# Designing a minibinder against a Pseudovibrio DUF4265 protein

The target is a DUF4265 domain-containing protein from Pseudovibrio, possibly just one domain of the full protein. Its site spans a helix, several strands and neighbouring loops, mixing aromatic and aliphatic side chains with many acidic ones.

Target sequence: MTSPRDIFEISLPLNPQDWHGYTSEQVWASAVGDGRYKLENTPFFAHGLALGDVVRARKSKGKLLFEAVMTPSGHATYRIIIEDEASPEEVNQFWGRLDALGCTCEDIEGDLPLFSIDVPPGIDLDTVRARLQEGEDYGVWSFEEACCPA

Starting 92-residue binder: NEPFDIIEYRDRLRDFRRFLRDFLRRNPDLSAEDVAEEIREIFEERGFPVRISVDDDGDLRIYLRFRSGGSEAFEEFLDVLDEVRRRLEEEQ

Backbone model:
């Protein structure tokens, strides 16, 4: 069991010209030694990162700054933004299809209706994409693929 | 087994985070580290994974994940959120 006091915050660089306008986001990680950290949540904006990835980060000006993915976890990362007009019942109908596959989600802090979605290794990504597309076609969310293992 | 309600999850988690921020601001004499430990113990007693830390400014930084186990497991998770709130408020 990892001690709760071993949790770190890593700053991930973002392109502020993307739709969100941010320059960075923070992700939680546990230390695994030698400047390496295992991601403990699924990023909301950064691309190319997934839950459980082992990354290298360096300390700079009191912050941990992301440098590189060292060991990909095999997880995939998706995101949905819930449409304002979608009812909770509709959203849960389509979310239930992803939940049934074994996907999990995290709510972003703040007011954005954004969830990051984790897909553990071994789940058929074509099926995950189809379920996400069903919700987008119905109009309950838009989605993106942020990390897909090779 | 019904899937858990992702909208209720979002709403309850956001309310819980807001409660914790307000609670610490109302109780500046309490150690954020002690509050974090109490929260951690309650979640661990109930078998829910949580990671919680106190940042350099003294604010709680909470990573809560709920892995789906259907609506029954989700109701247990919500009960843990309510228990934390109840115990913290009663202790003051």
């Amino acid at each position: 069991m990892t001690s709760p006091r071993d949790i770190f915050e890593i700053s991930l660089p973002l392109n502020p010209q993307d739709w969100h306008g941010y320059t960075s986001e923070q992700v939680w990680a546990s230390a695994v030694g030698d400047g390496r950290y295992k991601l403990e949540n699924t990023p909301f904006f950064a691309h190319g990162l997934a839950l459980g990835d082992v990354v290298r980060a360096r300390k700079s000006k009191g912050k941990l700054l992301f440098e590189a993915v060292m060991t990909p976890s095999g997880h995939a990362t998706y995101r949905i933004i819930i449409e304002d007009e979608a009812s909770p019942e509709e959203v849960n109908q389509f979310w239930g299809r992803l939940d049934a596959l074994g996907c999990t989600c995290e709510d972003i802090e703040g007011d954005l209706p954004l969830f990051s979605i984790d897909v553990p290794p071994g789940i058929d990504l074509d099926t995950v994409r189809a379920r996400l597309q069903e919700g987008e076609d119905y109009g309950v969310w838009s989605f993106e693929e942020a990390c897909c293992p090779a | 087994n019904e899937p858990f309600d992702i909208i209720e999850y979002r709403d309850r988690l956001r309310d819980f985070r807001r409660f914790l921020r307000d609670f610490l601001r109302r109780n500046p004499d309490l150690s954020a580290e002690d509050v974090a430990e109490e929260i951690r113990e309650i979640f661990e007693e109930r078998g829910f994974p949580v990671r919680i830390s106190v940042d350099d400014d003294g604010d709680l930084r909470i990573y809560l994940r709920f892995r789906s186990g259907g609506s029954e497991a989700f109701e247990e998770f919500l009960d843990v959120l309510d228990e934390v709130r109840r115990r913290l408020e009663e202790e003051q």

All structures and binding effects here are computed, so however plausible, they remain unmeasured predictions. Each step edits the working design, the best so far, and is compared with it.

## 1. Positions 10 and 14

What happens with valine in place of the binder's Arg10 and lysine in place of Arg14? On the first helix, Arg10 rests on the target's Asp107 and Phe115, while Arg14 forms a salt bridge with Asp107 and hydrogen-bonds to the backbone of Ile108, Gly110 and Leu112.

Predicted affinity decreases sharply, and both edits are dropped. No reliable bound arrangement emerges. Valine lacks arginine's reach and lysine its broad hydrogen-bonding head, so either loss could be responsible.

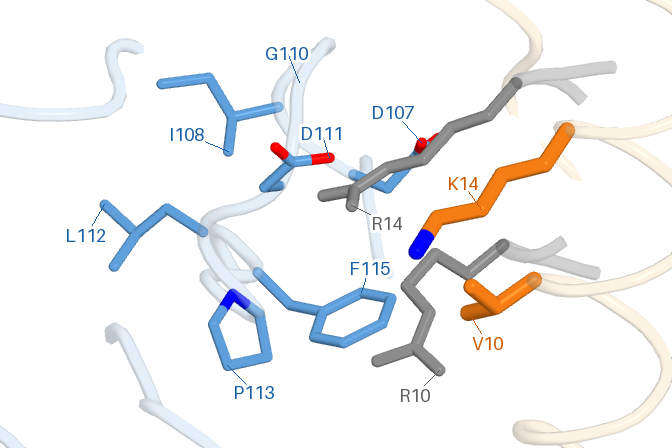
Lys14 and Val10 near the target's Asp107, Gly110, Leu112 and Phe115, with old side chains gray, new ones orange and target residues blue. Dashes in these pictures mark polar contacts in a single prediction; the text follows the consensus of the predictions, so the two can differ.

## 2. Positions 6 and 51

How does the binder fare with tryptophan in place of Ile6 and phenylalanine in place of Arg51? Ile6, on the first helix, sits against the target's Trp95, Cys105 and Phe115, its backbone bonded to Asn92. Arg51, on the first strand, touches the target's Ile7 and pairs with Glu40.

This is a far poorer predicted binder, with no dependable placement on the target, and it is discarded. Tryptophan may overfill its niche, but this pair cannot isolate the cause.

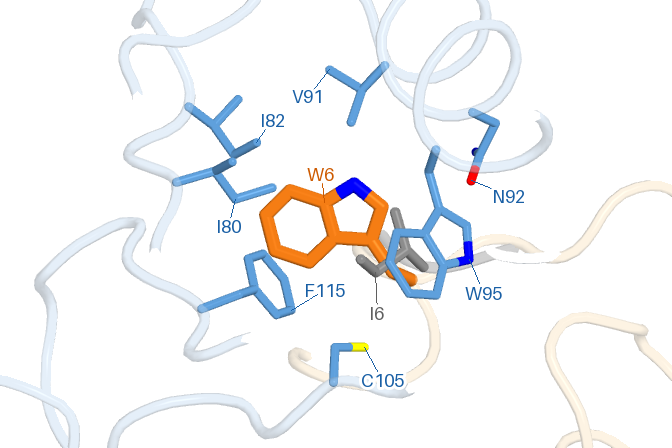
Trp6, with the variant overlaid on the earlier pose, near the target's Trp95, Cys105 and Phe115.

## 3. Position 61

The binder's Arg61, on the second strand, forms a salt bridge with the target's Glu9. What does isoleucine in place of Arg61 do?

The prediction hardly moves, so arginine stays. Isoleucine makes no lasting contact, while the binder's Arg21 finds the target's Glu109 and Ser53 meets its Trp28. The original bridge may be worth little, or these gains may offset its loss.

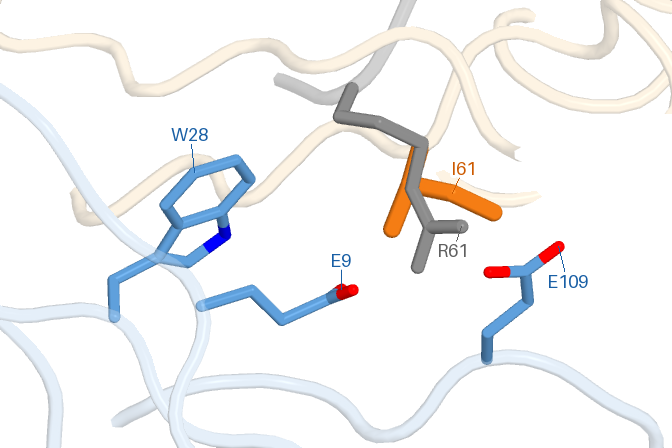
Isoleucine in place of Arg61, with the target's Glu9, Trp28 and Glu109.

## 4. Position 5

Just before the first helix, the binder's Asp5 lies against the target's Asn92 and hydrogen-bonds to it. What follows from proline in place of Asp5?

Predicted affinity is essentially unchanged, and the edit is not kept. Proline only grazes Asn92, suggesting that the hydrogen bond is dispensable.

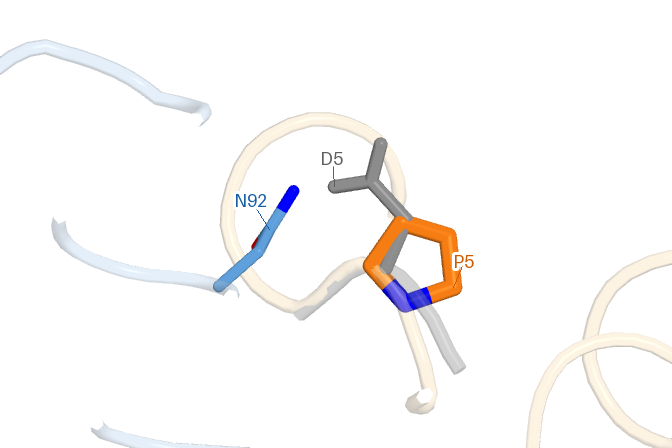
Proline in place of Asp5 beside the target's Asn92.

## 5. Positions 6 and 10

What about leucine in place of the binder's Ile6, with glutamate in place of Arg10? Both original residues touch the target's Phe115; Ile6 also meets Trp95 and Cys105, and Arg10 meets Asp107.

The variant comes out far behind in the prediction and is set aside. Its position on the target is uncertain. Glutamate could repel Asp107, and leucine's different branching could spoil the fit, but their effects cannot be separated.

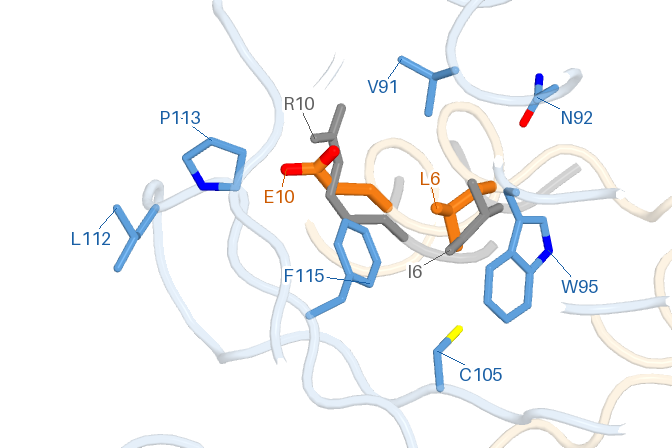
Leu6 and Glu10 with the target's Trp95, Cys105 and Phe115.

## 6. Positions 63 and 85

The binder's Tyr63, on the second strand, contacts the target's Trp28, Glu40, Asn41 and Glu106, and bonds to the Glu40 backbone. Arg85, on the third helix, has no lasting target contact. What comes of serine in place of Tyr63 and lysine in place of Arg85?

The modelled interface improves, and both edits enter the working design. Ser63 still touches Trp28 and now hydrogen-bonds to Glu106, while the binder's Ser53 also reaches Trp28. A smaller side chain may let the sheet settle better. Lys85 makes no steady contact, though its contribution is not tested separately.

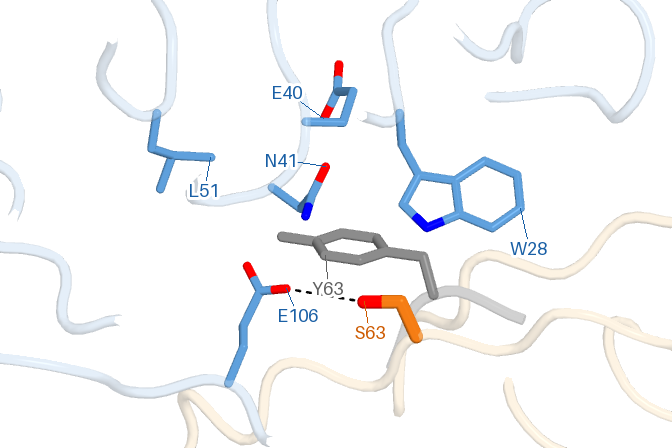
Serine in place of Tyr63 among the target's Trp28, Glu40, Asn41 and Glu106.

## 7. Position 51

The binder's Arg51 now lies on the target's Ile7 and Trp28 and bridges to Glu40. What does phenylalanine in place of Arg51 do alone?

It is predicted to boost binding and is carried forward. The ring lies against those same residues, giving up the salt bridge. Covering this largely nonpolar patch is probably worth more than the charge pair. That points to Trp6 as the trouble in step 2, although the surrounding binder has since changed.

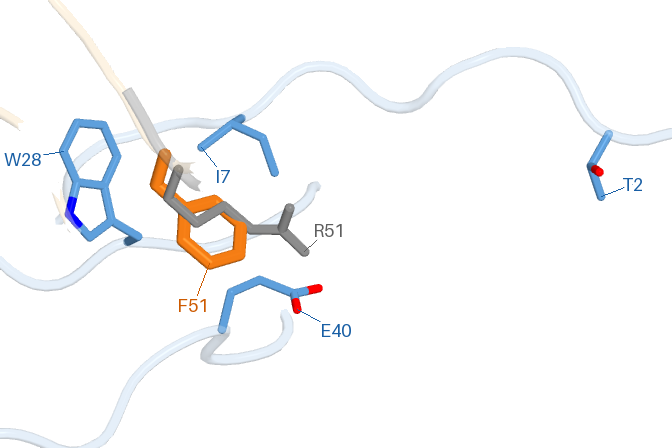
Phenylalanine in place of Arg51 by the target's Ile7, Trp28 and Glu40.

## 8. Position 88

The binder's Leu88, on the third helix, has no regular contact with the target. What is the effect of valine in place of Leu88?

The designs are level in the prediction, and leucine remains. Valine is also out of reach, which probably explains the indifference.

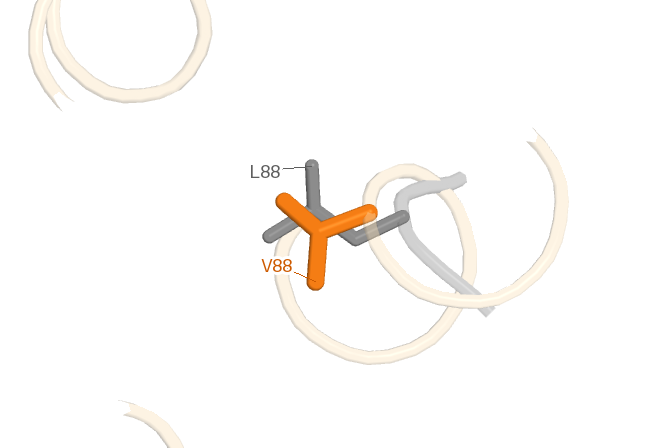
Valine in place of Leu88, with no target residue near enough to draw.

## 9. Positions 51 and 62

The binder's Phe51 covers the target's Ile7, Trp28 and Glu40, and the backbone of Ile62, on the second strand, bonds to Glu109. How do tyrosine in place of Phe51 and valine in place of Ile62 compare?

Predicted binding holds steady, and neither edit is adopted. Tyrosine preserves the ring's contacts, while Val62 has no persistent partner. Either aromatic ring seems to suit the patch, unless the edits mask each other.

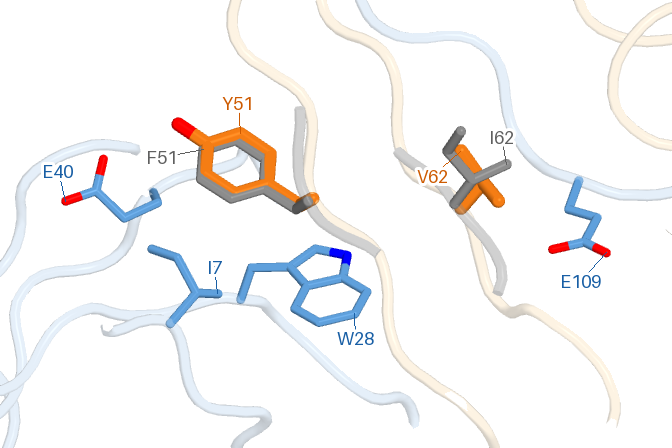
Tyr51 and Val62 with the target's Ile7, Trp28, Glu40 and Glu109.

## 10. Position 9

On the first helix, the binder's Tyr9 spreads over the target's Cys105, Glu106, Asp107 and Phe115 and bonds to the Cys105 backbone. What happens with isoleucine in place of Tyr9?

The modelled interface deteriorates, so tyrosine stays. Isoleucine keeps no steady contact, and the binder's Arg14 loses its bridge to Asp107. The shorter side chain, lacking a hydroxyl, apparently cannot span the gap to this strand.

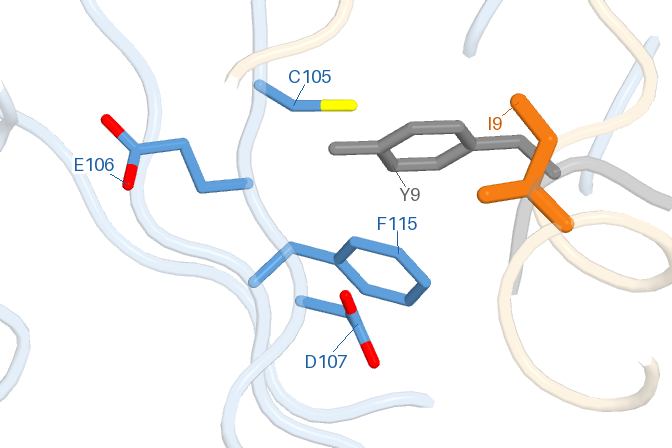
Isoleucine in place of Tyr9 near the target's Cys105, Glu106, Asp107 and Phe115.

## 11. Positions 2 and 49

Neither Glu2 nor Pro49, both in binder loops, consistently touches the target. What results from arginine in place of Glu2 and glutamate in place of Pro49?

Predicted affinity increases, and the working design takes both. Glu49 forms a salt bridge with the target's Arg5, despite also approaching its like-charged Glu40. Arg2 finds no fixed partner but might favor the acidic surface from a distance. The bridge is the more visible explanation, though neither edit is isolated.

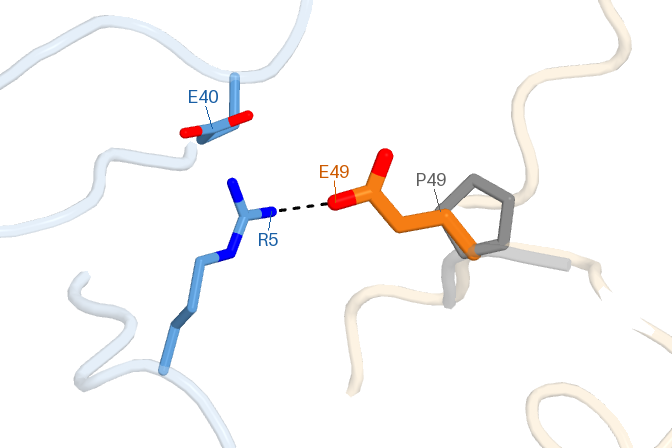
Glutamate in place of Pro49 near the target's Arg5 and Glu40.

## 12. Position 5

The binder's Asp5 still hydrogen-bonds to the target's Asn92. How does lysine in place of Asp5 fare?

The edit is predicted to diminish binding and is dropped. Lysine touches Asn92 without the bond, but proline lost that bond harmlessly, so contacts alone do not explain the result. Aspartate and proline both suit the start of a helix, where a positive charge may be less comfortable.

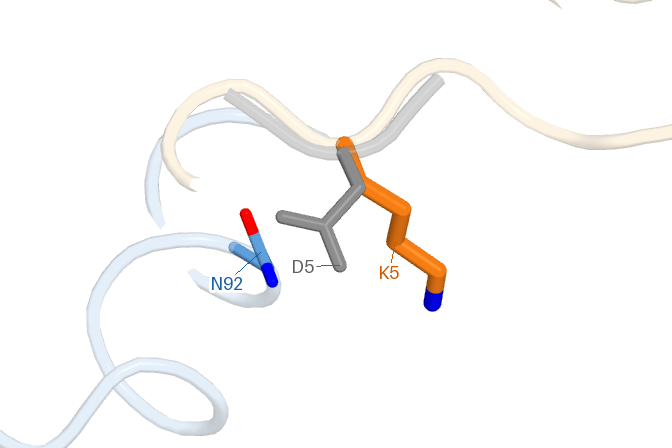
Lysine in place of Asp5 beside the target's Asn92.

## 13. Position 13

The binder's Leu13, on the first helix, only brushes the target's Asp107. What does asparagine in place of Leu13 bring?

This variant is a better predicted binder and becomes the working design. Asn13 rests against Asp107 and hydrogen-bonds to it. Its amide probably suits the carboxylate better than leucine's hydrocarbon does.

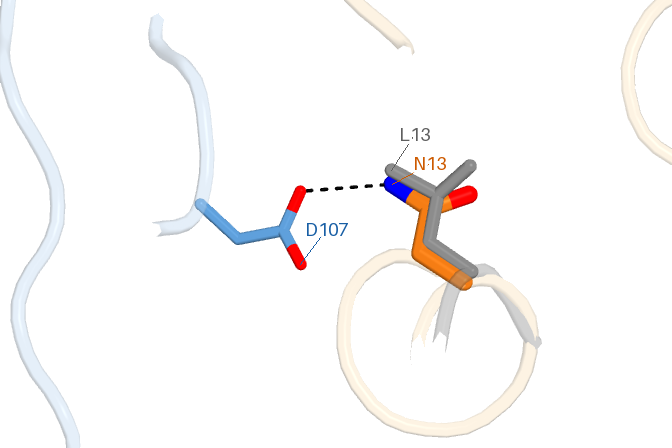
Asparagine in place of Leu13 next to the target's Asp107.

## 14. Position 68

The binder's Ser68, in a loop after the second strand, hydrogen-bonds to the target's Asp99. What changes with aspartate in place of Ser68?

Predicted affinity stays about the same, and serine is retained. Aspartate makes no stable contact, so the bond appears to contribute little, and the loop may keep the like charges apart.

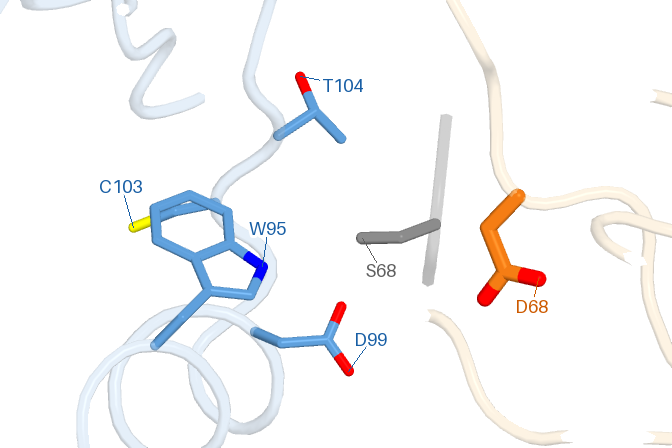
Aspartate in place of Ser68 near the target's Trp95, Asp99, Cys103 and Thr104.

## 15. Positions 17 and 52

On the first helix, the binder's Arg17 bridges to the target's Asp107 and Glu109; on the first strand, Ile52 skims its Trp28. What follows from phenylalanine in place of Arg17 and leucine in place of Ile52?

The pair comes out behind in the prediction and is not kept. Phe17 touches Glu109 but cannot form salt bridges, and the binder's Asn13 loses Asp107. Leu52 remains marginal, making the lost charge the likelier, though unproven, cause.

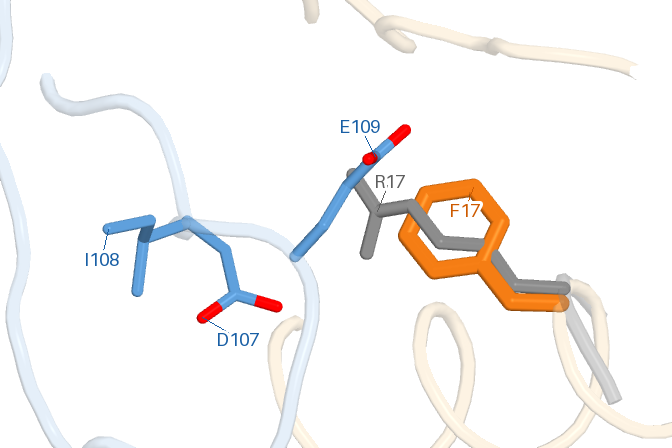
Phenylalanine in place of Arg17 by the target's Asp107, Ile108 and Glu109.

## 16. Positions 4 and 6

The binder's Phe4, in the opening loop, and Ile6 both lie on the target's Trp95 and Cys105, with Ile6 also meeting Phe115. What about aspartate in place of Phe4 and methionine in place of Ile6?

Predicted affinity decreases steeply, and both are discarded. Met6 keeps isoleucine's contacts and adds the target's Ile80, whereas Asp4 loses the ring's packing and brings negative charge near its Asp99. That implicates Asp4 without clearing Met6.

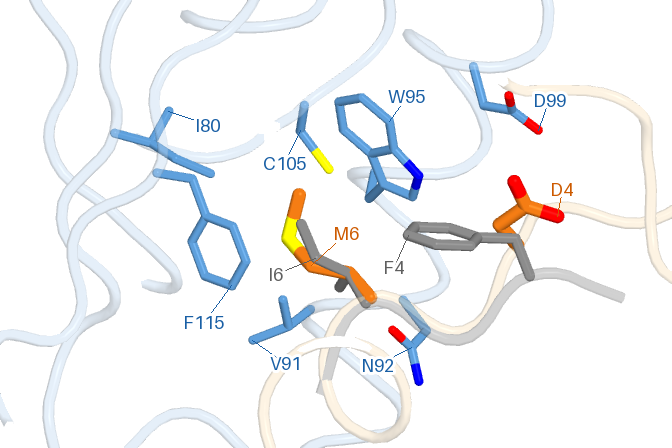
Met6 and Asp4 with the target's Ile80, Trp95, Asp99, Cys105 and Phe115.

## 17. Position 7

The binder's Ile7, on the first helix, rests on the target's Pro88 and Val91. What is the effect of phenylalanine in place of Ile7?

The result is a poorer predicted binder, so isoleucine stays. The ring keeps those contacts and reaches the target's Ile82, but the binder's Tyr9 loses touch with Phe115. The extra bulk may nudge the helix out of position.

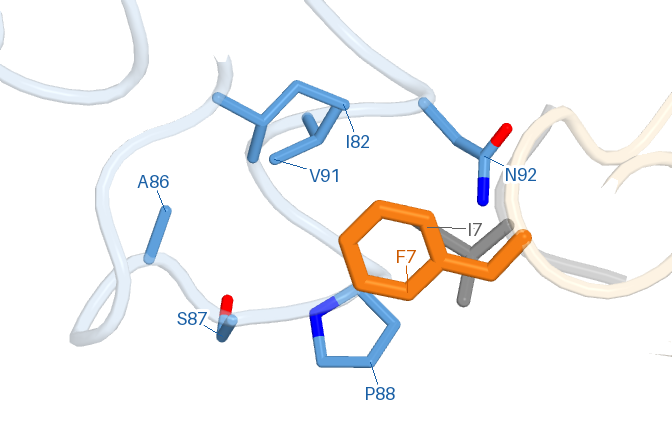
Phenylalanine in place of the binder's Ile7 near the target's Ile82, Pro88 and Val91.

## 18. Positions 10 and 51

The binder's Arg10 contacts the target's Asp107 and Phe115, and Phe51 contacts its Ile7, Trp28 and Glu40. How do glutamine in place of Arg10 and glutamine in place of Phe51 fare?

The modelled interface deteriorates, and neither edit survives. Gln10 retains only Phe115 and Gln51 only Trp28, while the binder's Arg17 loses its bridge to Glu109. Reduced charge and reduced nonpolar cover could each contribute.

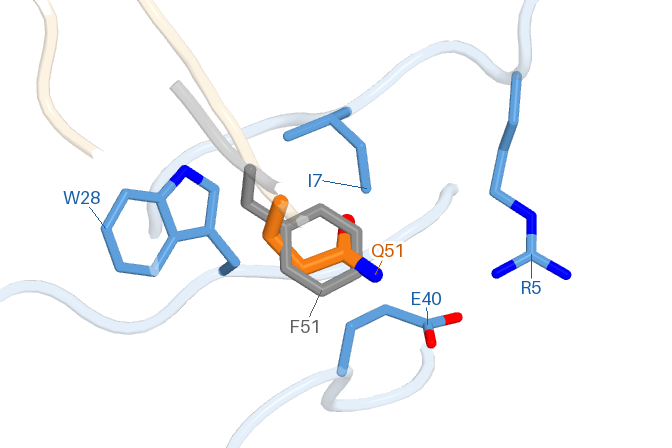
Glutamine in place of Phe51 near the target's Arg5, Ile7, Trp28 and Glu40.

## What this target wants from a binder

The best design is that of step 13, carrying Arg2, Asn13, Glu49, Phe51, Ser63 and Lys85. It is a far better predicted binder than the start, and its interface is modelled with confidence.

Final sequence: NRPFDIIEYRDRNRDFRRFLRDFLRRNPDLSAEDVAEEIREIFEERGFEVFISVDDDGDLRISLRFRSGGSEAFEEFLDVLDEVKRRLEEEQ

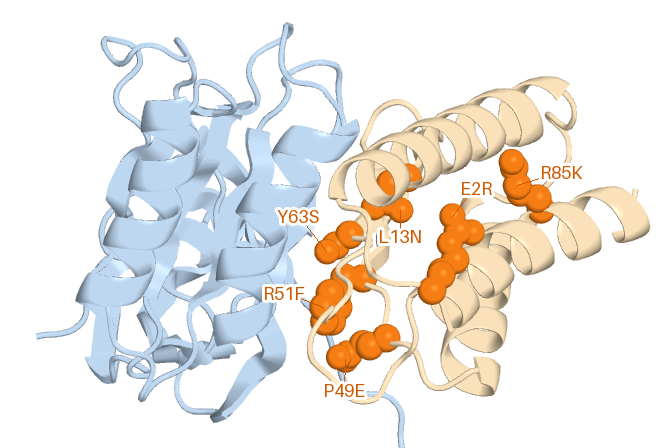
The final complex, with the target pale blue, the binder pale orange and side chains that differ from the start as orange spheres.

The predictions favor nonpolar side chains at the binder's front end: Phe4 and Ile6 against the target's Trp95 and Cys105, and a compact Ile7 against its Pro88 and Val91. Further along the helix, they favor a long aromatic Tyr9, then hydrogen-bond donors and positive charge from Arg10, Asn13, Arg14 and Arg17, facing the target's acidic stretch from Glu106 to Asp111.

On the binder's sheet, they favor an aromatic ring at 51 over the target's Ile7 and Trp28, a small polar residue at 63 near its Glu106, and an acidic residue at 49 near its Arg5. The evidence for positions 4, 6, 10, 14, 17, 49 and 63 comes from paired edits and is less certain.

Binder positions 61, 68 and 88 tolerate the edits tried. The predictions argue against extra bulk at 6 or 7, lysine at 5, shortening Tyr9, acidic residues at 4 or 10, and removing the arginines that face the target's acidic stretch.